# Designing a nanobody against a Bacteroidota thioredoxin

The target, thioredoxin from Bacteroidota: MTQVTDSNYKEILSANAVCMFDFSATWCGPCKKLAPIVEEVAKEYEGRAFVGKVDVDDSPEFTDLVGVRNVPTVVFYKNGELQADRLIGASDKSALTAKLNALL

The starting nanobody, numbered sequentially along its chain: QVQLQESGGGLVQAGGSLRLSCAASGSLSSKSPMGWYRQAPGKQRELVAVIGRRIFYNADSVKGRFTISRDNAKNTVYLQMDSLRPEDTAVYYCNAYDRSRSREEYWGQGTQVTVSS

Computed backbone of the complex, before any changes:
Amino acid sequence: MTQVTDSNYKEILSANAVCMFDFSATWCGPCKKLAPIVEEVAKEYEGRAFVGKVDVDDSPEFTDLVGVRNVPTVVFYKNGELQADRLIGASDKSALTAKLNALL
Amino acid sequence: QVQLQESGGGLVQAGGSLRLSCAASGSLSSKSPMGWYRQAPGKQRELVAVIGRRIFYNADSVKGRFTISRDNAKNTVYLQMDSLRPEDTAVYYCNAYDRSRSREEYWGQGTQVTVSS
């Protein structure tokens, strides 16, 4: 699963019509539990949507731009536009895939 | 070396508020997380809240009642505890993890919070 950073997020947004970003931190227990679920979604949606992970400590500029305050937070982009609907806190796979399917 | 000094504990009635502070002395990166744990008598120490530079996580048991914040210039973390309940009674420990040193955890001596009904 691709690491999304302050240096590459613009290229990722321009190259992918639908994106899902998992904002996380290494010190966040629920983030560790969500990570394998996000990895499954990334594999399932390969070729249809970009799924990646953002470390909020390593990528503060993108984290600030999106307005993430707590972790984990999953956000969505369509055609380079940040979607208002986001998932804050623990999520299951069906919540993630429902949001992605609505944007495809 | 990092040393942690807690303050702000005490006795408060249910429904009341307390604000805990923990100042870190020494060199600690603003990316290094700081947080609060608590331990009630006969229970395991549990995570209450943790904050990196400004992004946080709160345990479900205190969500909506406790707010963690951080002053990075002073290397000081705060825990604002509102709507306190008797089950919040515990020794509260400040914790810091030095990411730049790859393993060092630091703990304060603890401050008692007692919530009476």
């Amino acid at each position: 699963m691709t690491q999304v950073t302050d240096s590459n997020y613009k290229e990722i947004l321009s190259a992918n019509a639908v994106c899902m970003f998992d904002f996380s931190a290494t010190w966040c227990g629920p983030c560790k539990k969500l990570a394998p679920i996000v990895e499954e979604v990334a594999k399932e949606y390969e070729g249809r949507a970009f799924v990646g992970k953002v470390d909020v400590d390593d990528s503060p500029e993108f984290t600030d731009l999106v307005g993430v305050r707590n972790v984990p937070t999953v956000v969505f982009y369509k055609n380079g536009e940040l979607q208002a609907d986001r998932l804050i806190g623990a999520s299951d796979k069906s919540a993630l895939t429902a949001k992605l399917n609505a944007l495809l | 070396q990092v040393q942690l000094q807690e303050s702000g504990g005490g006795l408060v009635q249910a429904g009341g508020s307390l604000r805990l502070s923990c100042a870190a002395s020494g060199s600690l990166s603003s990316k290094s997380p700081m947080g609060w744990y608590r331990q009630a008598p006969g229970k395991q120490r549990e995570l209450v809240a943790v904050i990196g530079r400004r992004i946080f996580y709160n345990a479900d048991s205190v969500k909506g009642r406790f707010t963690i914040s951080r002053d990075n210039a002073k290397n000081t973390v705060y825990l604002q505890m509102d709507s306190l309940r008797p089950e919040d009674t515990a020794v509260y420990y400040c914790n810091a993890y030095d990411r730049s040193r790859s393993r060092e955890e630091y703990w304060g001596q603890g401050t008692q919070v007692t919530v009476s009904s």

All structures and outcomes here are computed predictions, with no laboratory measurement behind them.

## CDR2 and the base of CDR3

Could Arg53Ile with Phe56Ser weaken the interaction with the target? Yes, the pair is predicted to weaken it. In the starting design, our first reference, the binder's Arg53 grazes the target's Asp57, while Phe56 lies against the target's Arg69 and Asn70 and forms backbone hydrogen bonds with Arg69 and Val71. The mutant has no reliable modelled pose, and neither substitution can be blamed separately.

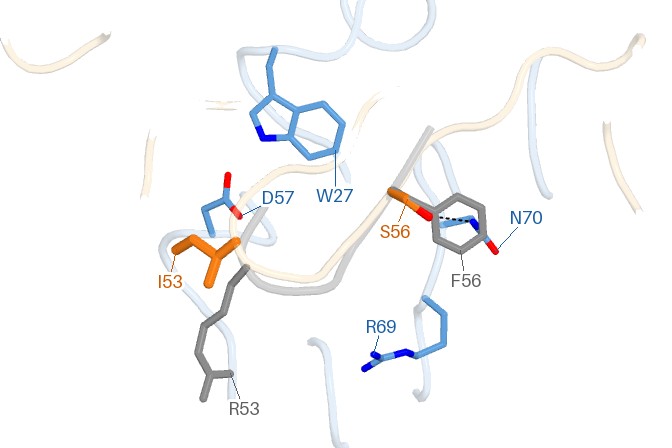
Arg53Ile and Phe56Ser near the target's Trp27, Asp57, Arg69 and Asn70, with old side chains gray, new ones orange and target residues blue. Here and below, any dashes link polar atoms that lie close in one sampled model; the description keeps to bonds found in a majority of the models.

Would Ile55Val make the binder better? Probably not; predicted binding looks unchanged. Ile55, in CDR2, touches the target's Trp27, Val56, Thr63 and Arg69 through Val71. The shorter valine gives up Trp27 and Thr63 but picks up Val68, apparently an even trade. The reference stays.

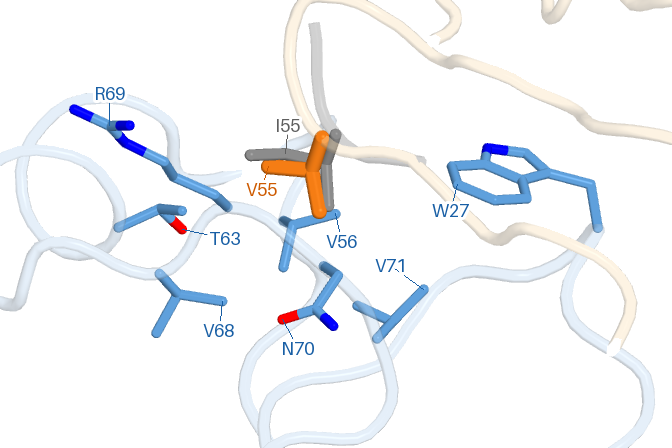
Ile55Val among the target's Trp27, Val56, Thr63 and Val68 through Val71.

Should the Tyr97Lys mutant bind worse than the reference? No, it is predicted to bind better, and it becomes the reference. Neither residue at this CDR3 position holds a steady contact with the target, and elsewhere the binder's Ile55 loses touch with the target's Trp27. The contacts do not explain the gain.

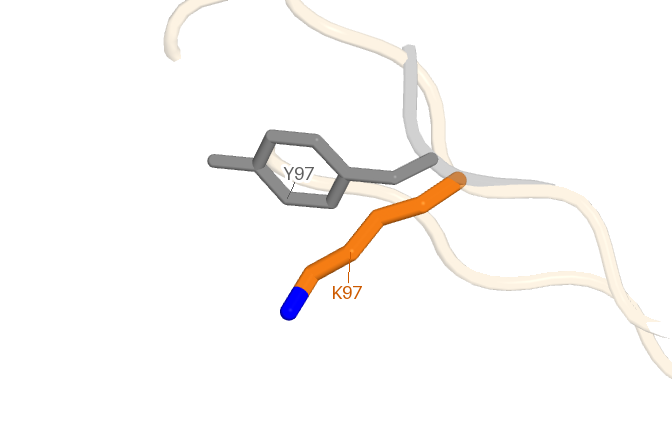
Tyr97Lys, with no target residue close enough to be drawn.

With Ile55Gln, is binding tightened or loosened? Greatly tightened, by the prediction, so this substitution is carried forward too. Glutamine keeps isoleucine's contacts with the target's Val56, Thr63, Arg69 and Val71, trades Asn70 for Val68, and hydrogen-bonds to the Val68 backbone. The binder's Tyr57 also gains contact with the target's Val71. Glutamine probably suits the site because its stem can pack while its amide satisfies a backbone polar group, which isoleucine's side chain cannot do.

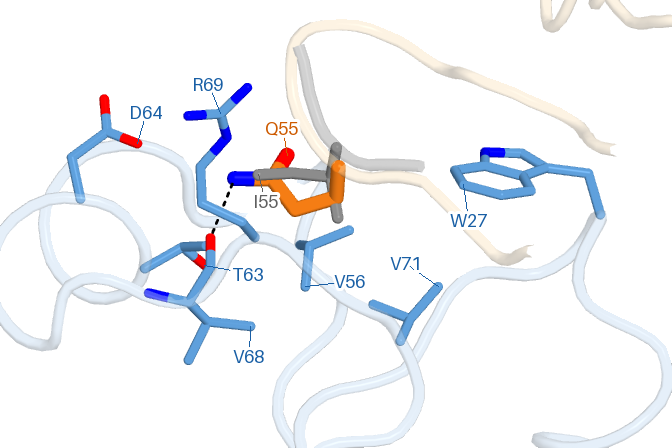
Ile55Gln among the target's Val56, Thr63, Val68, Arg69 and Val71.

## Around the target's Trp27 and its aspartates

What happens to binding with Pro33Tyr and Tyr57Val together? It is predicted to improve, making this mutant the reference. In CDR1, Tyr33 rests on the target's Trp27, as proline did. In CDR2, Val57 keeps tyrosine's contact with the target's Pro30 and exchanges Val71 for Trp27 and Cys28. New salt bridges join the binder's Lys31 to the target's Asp58, and its Arg99 to the target's Asp55. A closer fit around the tryptophan may be the reason, though neither substitution can take the credit alone.

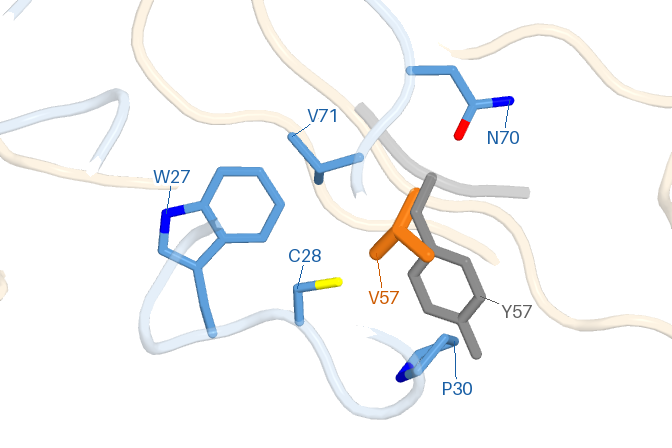
Tyr57Val near the target's Trp27, Cys28, Pro30 and Val71.

Gain, loss or no change from Arg53Asp with Phe56Leu? A large predicted loss, and the reference stands. Arg53 by now lies against the target's Pro60 and forms a salt bridge with its Asp64; aspartate holds neither contact and may be repelled by that acid. Leu56 keeps the backbone hydrogen bonds but no longer packs against the target's Arg69. The binder's Lys31 also loses its salt bridge, and Gln55 stops packing against the target's Thr63 and Val68.

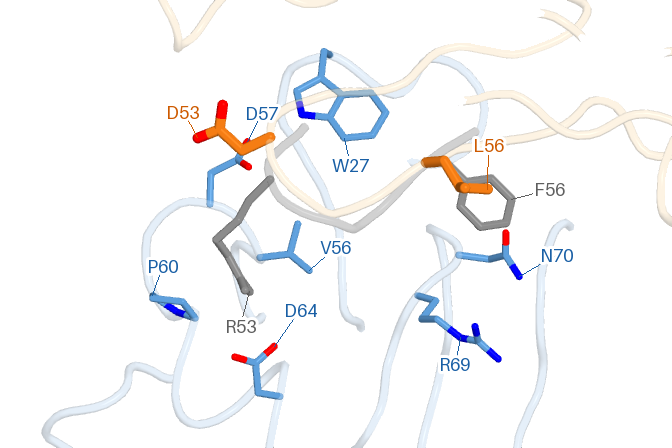
Arg53Asp and Phe56Leu near the target's Pro60, Asp64, Arg69 and Asn70.

Could Arg99Gly weaken the interaction? Unlikely; predicted binding stays similar, and the reference is retained. Arg99, in CDR3, hydrogen-bonds to the target's Thr26 and forms salt bridges with its Asp55, Asp57 and Asp58. Glycine keeps none of these. They may be worth little overall, since pairing charges at a surface costs both water contact and side-chain freedom.

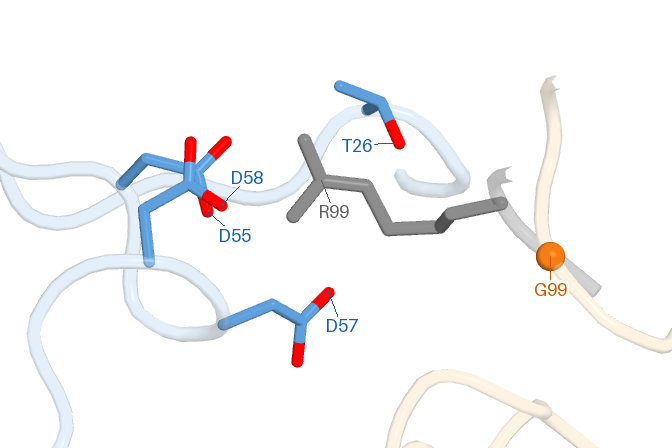
Arg99Gly beside the target's Thr26, Asp55, Asp57 and Asp58.

## The CDR2 stretch from Ile51 to Phe56

Would Gln55Asp make the binder better? Probably not; predicted binding looks far worse, and the mutant is set aside. Where glutamine nestles among the target's residues and bonds to its Val68 backbone, aspartate yields no dependable pose. It is shorter, cannot normally donate a side-chain hydrogen bond, and would probably bury a negative charge.

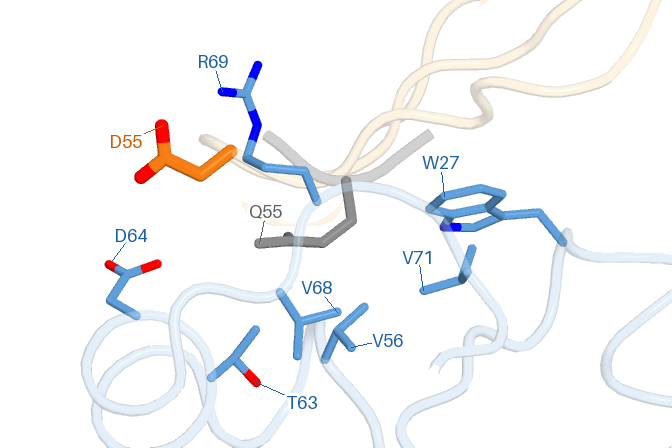
Gln55Asp laid onto the earlier design's pose, near the target's Val56, Thr63, Asp64 and Val68.

Should the Ile51Leu mutant bind worse than the reference? Yes, it is expected to bind worse, so isoleucine stays. Ile51 only brushes the target's Trp27, and leucine has no steady target contact. The binder's Gln55 gains contact with Trp27, while Lys31 loses its bridge to the target's Asp58. The effect may be indirect, with the different branching altering how CDR2 sits.

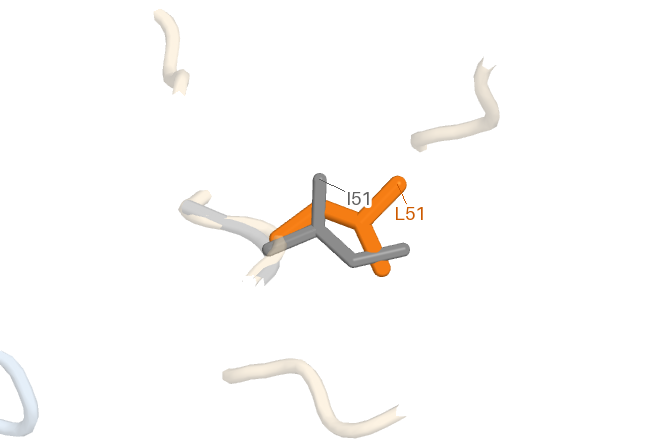
Ile51Leu, with no target residue close enough to be drawn.

With Gly52Ile and Phe56Val, is binding tightened or loosened? Greatly loosened, by the prediction, and neither is kept. In the reference, Gly52 just reaches the target's Trp27 and Phe56 lies along its Arg69–Val71 loop. The mutant cannot be placed with confidence. Crowding at position 52, the missing ring at 56, or both could be responsible.

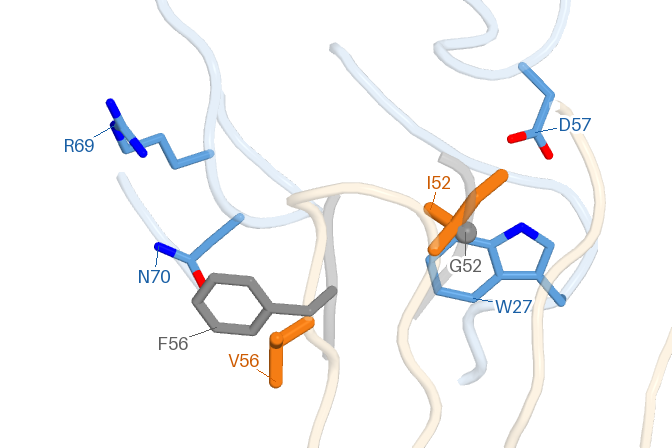
Gly52Ile and Phe56Val near the target's Trp27, Asp57, Arg69 and Asn70.

What happens to binding with Gly52Leu and Arg99Glu? It is predicted to become much weaker, leaving the reference in place. Leu52 packs against the target's Trp27 more fully than glycine does, and Glu99 keeps the hydrogen bond to Thr26 but loses arginine's salt bridges. The binder's Gln55, Val57 and Lys63 gain contacts, yet Lys31 and Arg53 lose theirs. Since removing the arginine alone changes little, the likelier causes are bulk at 52 or a negative charge facing the target's aspartates; this mutant cannot separate them.

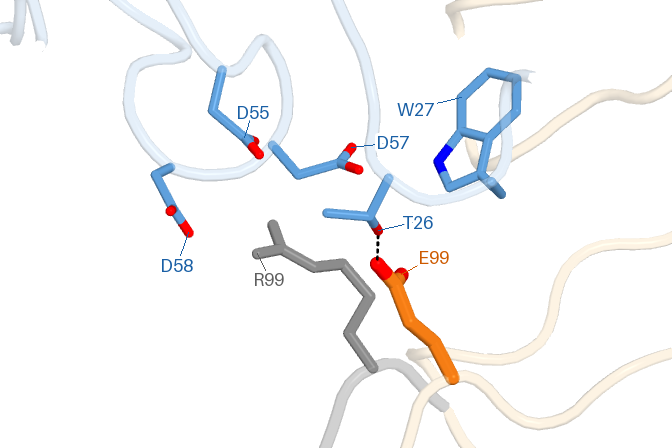
Arg99Glu beside the target's Thr26, Trp27, Asp55, Asp57 and Asp58.

## The three CDRs and the target's loops

Gain, loss or no change from Lys31Ile? A predicted loss, so lysine stays. This CDR1 residue forms a salt bridge with the target's Asp58, whereas isoleucine finds no steady partner. The binder's Arg99 also loses its bridge to the target's Asp55. A positive charge here seems to suit the acidic loop.

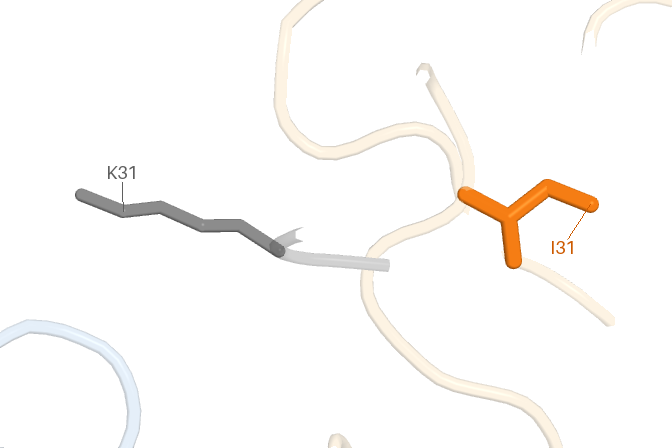
Lys31Ile, with the old binder laid onto the new pose and no target residue close enough to be drawn.

Could Phe56Leu on its own weaken the interaction? Yes, it is predicted to, and it is not adopted. Leucine preserves the backbone hydrogen bonds to the target's Arg69 and Val71 but loses the packing against Arg69 and Asn70, so the broad, flat ring appears to matter. The loss is smaller than when Arg53Asp accompanies it, which suggests that the charge reversal does additional harm.

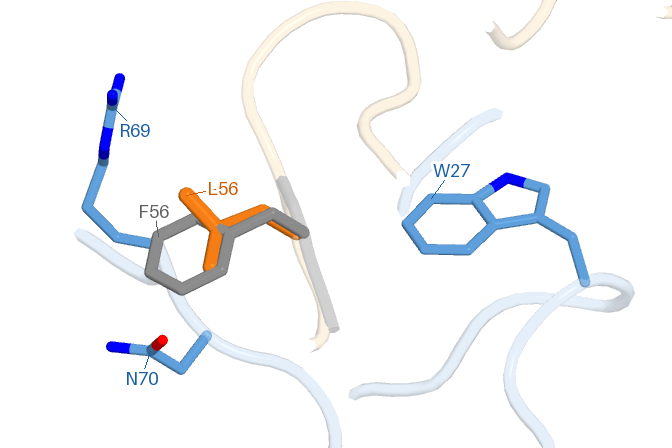
Phe56Leu near the target's Trp27, Arg69 and Asn70.

Would Arg99Gln make the binder better? Probably not; predicted binding looks unchanged, and the reference holds. Glutamine gives up arginine's salt bridges but hydrogen-bonds to the target's Thr26 and Asp57. As with glycine, the positive charge seems dispensable.

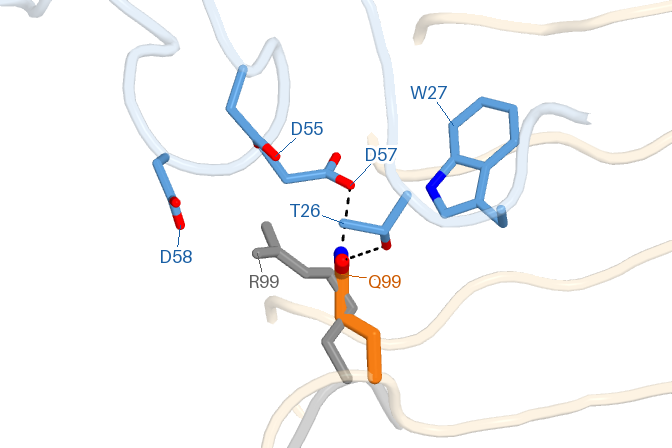
Arg99Gln beside the target's Thr26, Trp27, Asp55, Asp57 and Asp58.

Should the Arg99Lys mutant bind worse than the reference? No, it is expected to bind about the same, and arginine remains. Lysine keeps the bridges to the target's Asp55 and Asp58 but loses those contacts arginine makes with Thr26 and Asp57. Quite different contact patterns at this position give similar predictions.

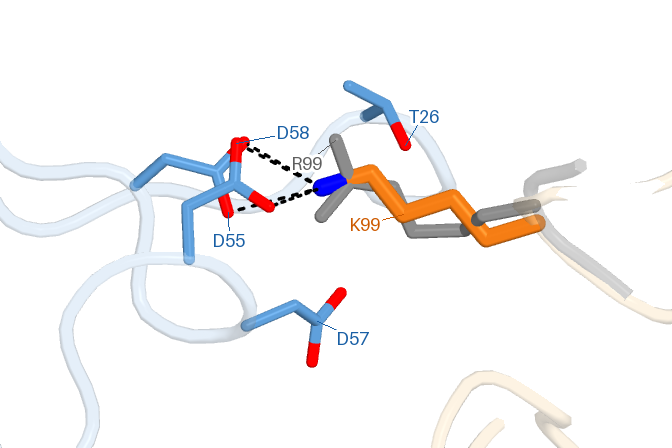
Arg99Lys beside the target's Thr26, Asp55, Asp57 and Asp58.

With Gln55Leu, is binding tightened or loosened? Greatly loosened, in the model, so glutamine stays. Leucine touches the target's Trp27 and Arg69 through Val71, but leaves Val56, Thr63 and Val68 and cannot make the side-chain hydrogen bond. The pose shifts: the binder's Tyr33 gains a hydrogen bond to the target's Asp57 and Lys97 reaches Trp27, while Lys31 and Arg53 lose their salt bridges. Along with the isoleucine and valine results, this suggests that hydrophobic packing cannot replace the amide.

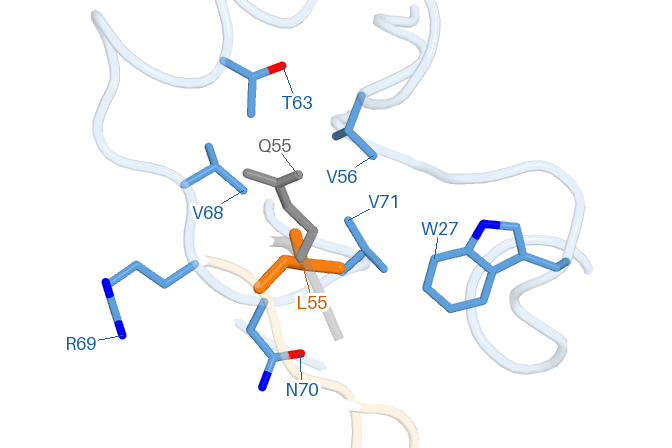
Gln55Leu among the target's Trp27, Val56, Thr63 and Val68 through Val71.

What happens to binding with Tyr33Phe? Nothing much; the prediction is roughly unchanged, and the reference is kept. Both rings rest against the target's Trp27, so tyrosine's hydroxyl appears to add little.

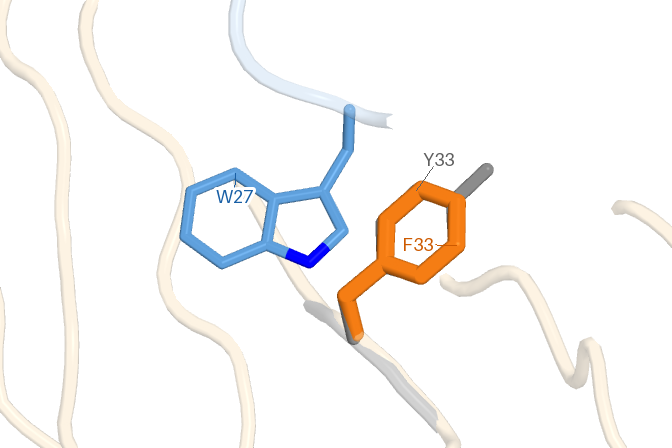
Tyr33Phe beside the target's Trp27.

## What this target wants from a binder

The best design overall carries Pro33Tyr, Ile55Gln, Tyr57Val and Tyr97Lys. It has a confidently modelled interface and is predicted to bind far better than the starting nanobody.

Its sequence: QVQLQESGGGLVQAGGSLRLSCAASGSLSSKSYMGWYRQAPGKQRELVAVIGRRQFVNADSVKGRFTISRDNAKNTVYLQMDSLRPEDTAVYYCNAKDRSRSREEYWGQGTQVTVSS

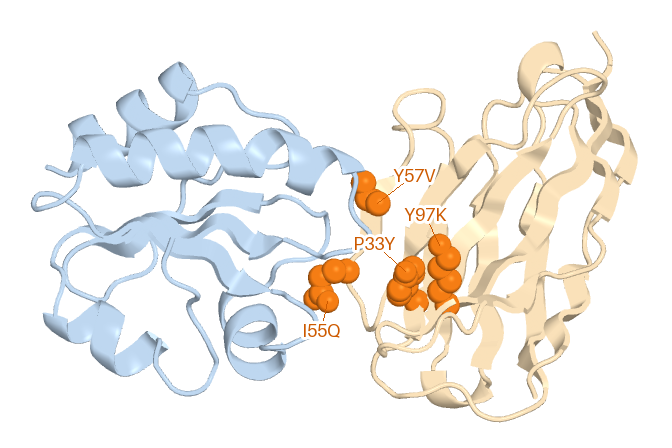
The final complex, with the target pale blue, the binder pale orange and side chains that differ from the start shown as orange spheres.

The predictions favor an interface carried mainly by CDR2. At binder position 55 they favor glutamine, which packs among the target's Val56, Thr63 and Val68 while bonding to the Val68 backbone. At 56 they favor phenylalanine, with its ring against the target's Arg69 and Asn70 and its backbone paired with that loop. The target's Trp27 is covered by the binder's Val50, Val57 and a ring at 33, where tyrosine and phenylalanine serve about equally.

Positive side chains are favored at binder position 31, facing the target's Asp58, and apparently at 53, which joins Arg54 in pairing with the target's Asp64. Lysine is favored over tyrosine at 97, for reasons the contacts leave open. Position 99 accepts arginine, lysine, glutamine or glycine despite its conspicuous salt bridges.

The predictions argue against aspartate or leucine at 55, leucine at 51 or 56, and isoleucine at 31. Bulky residues at 52 and acidic ones at 53 or 99 also look risky, although these appear only alongside other substitutions.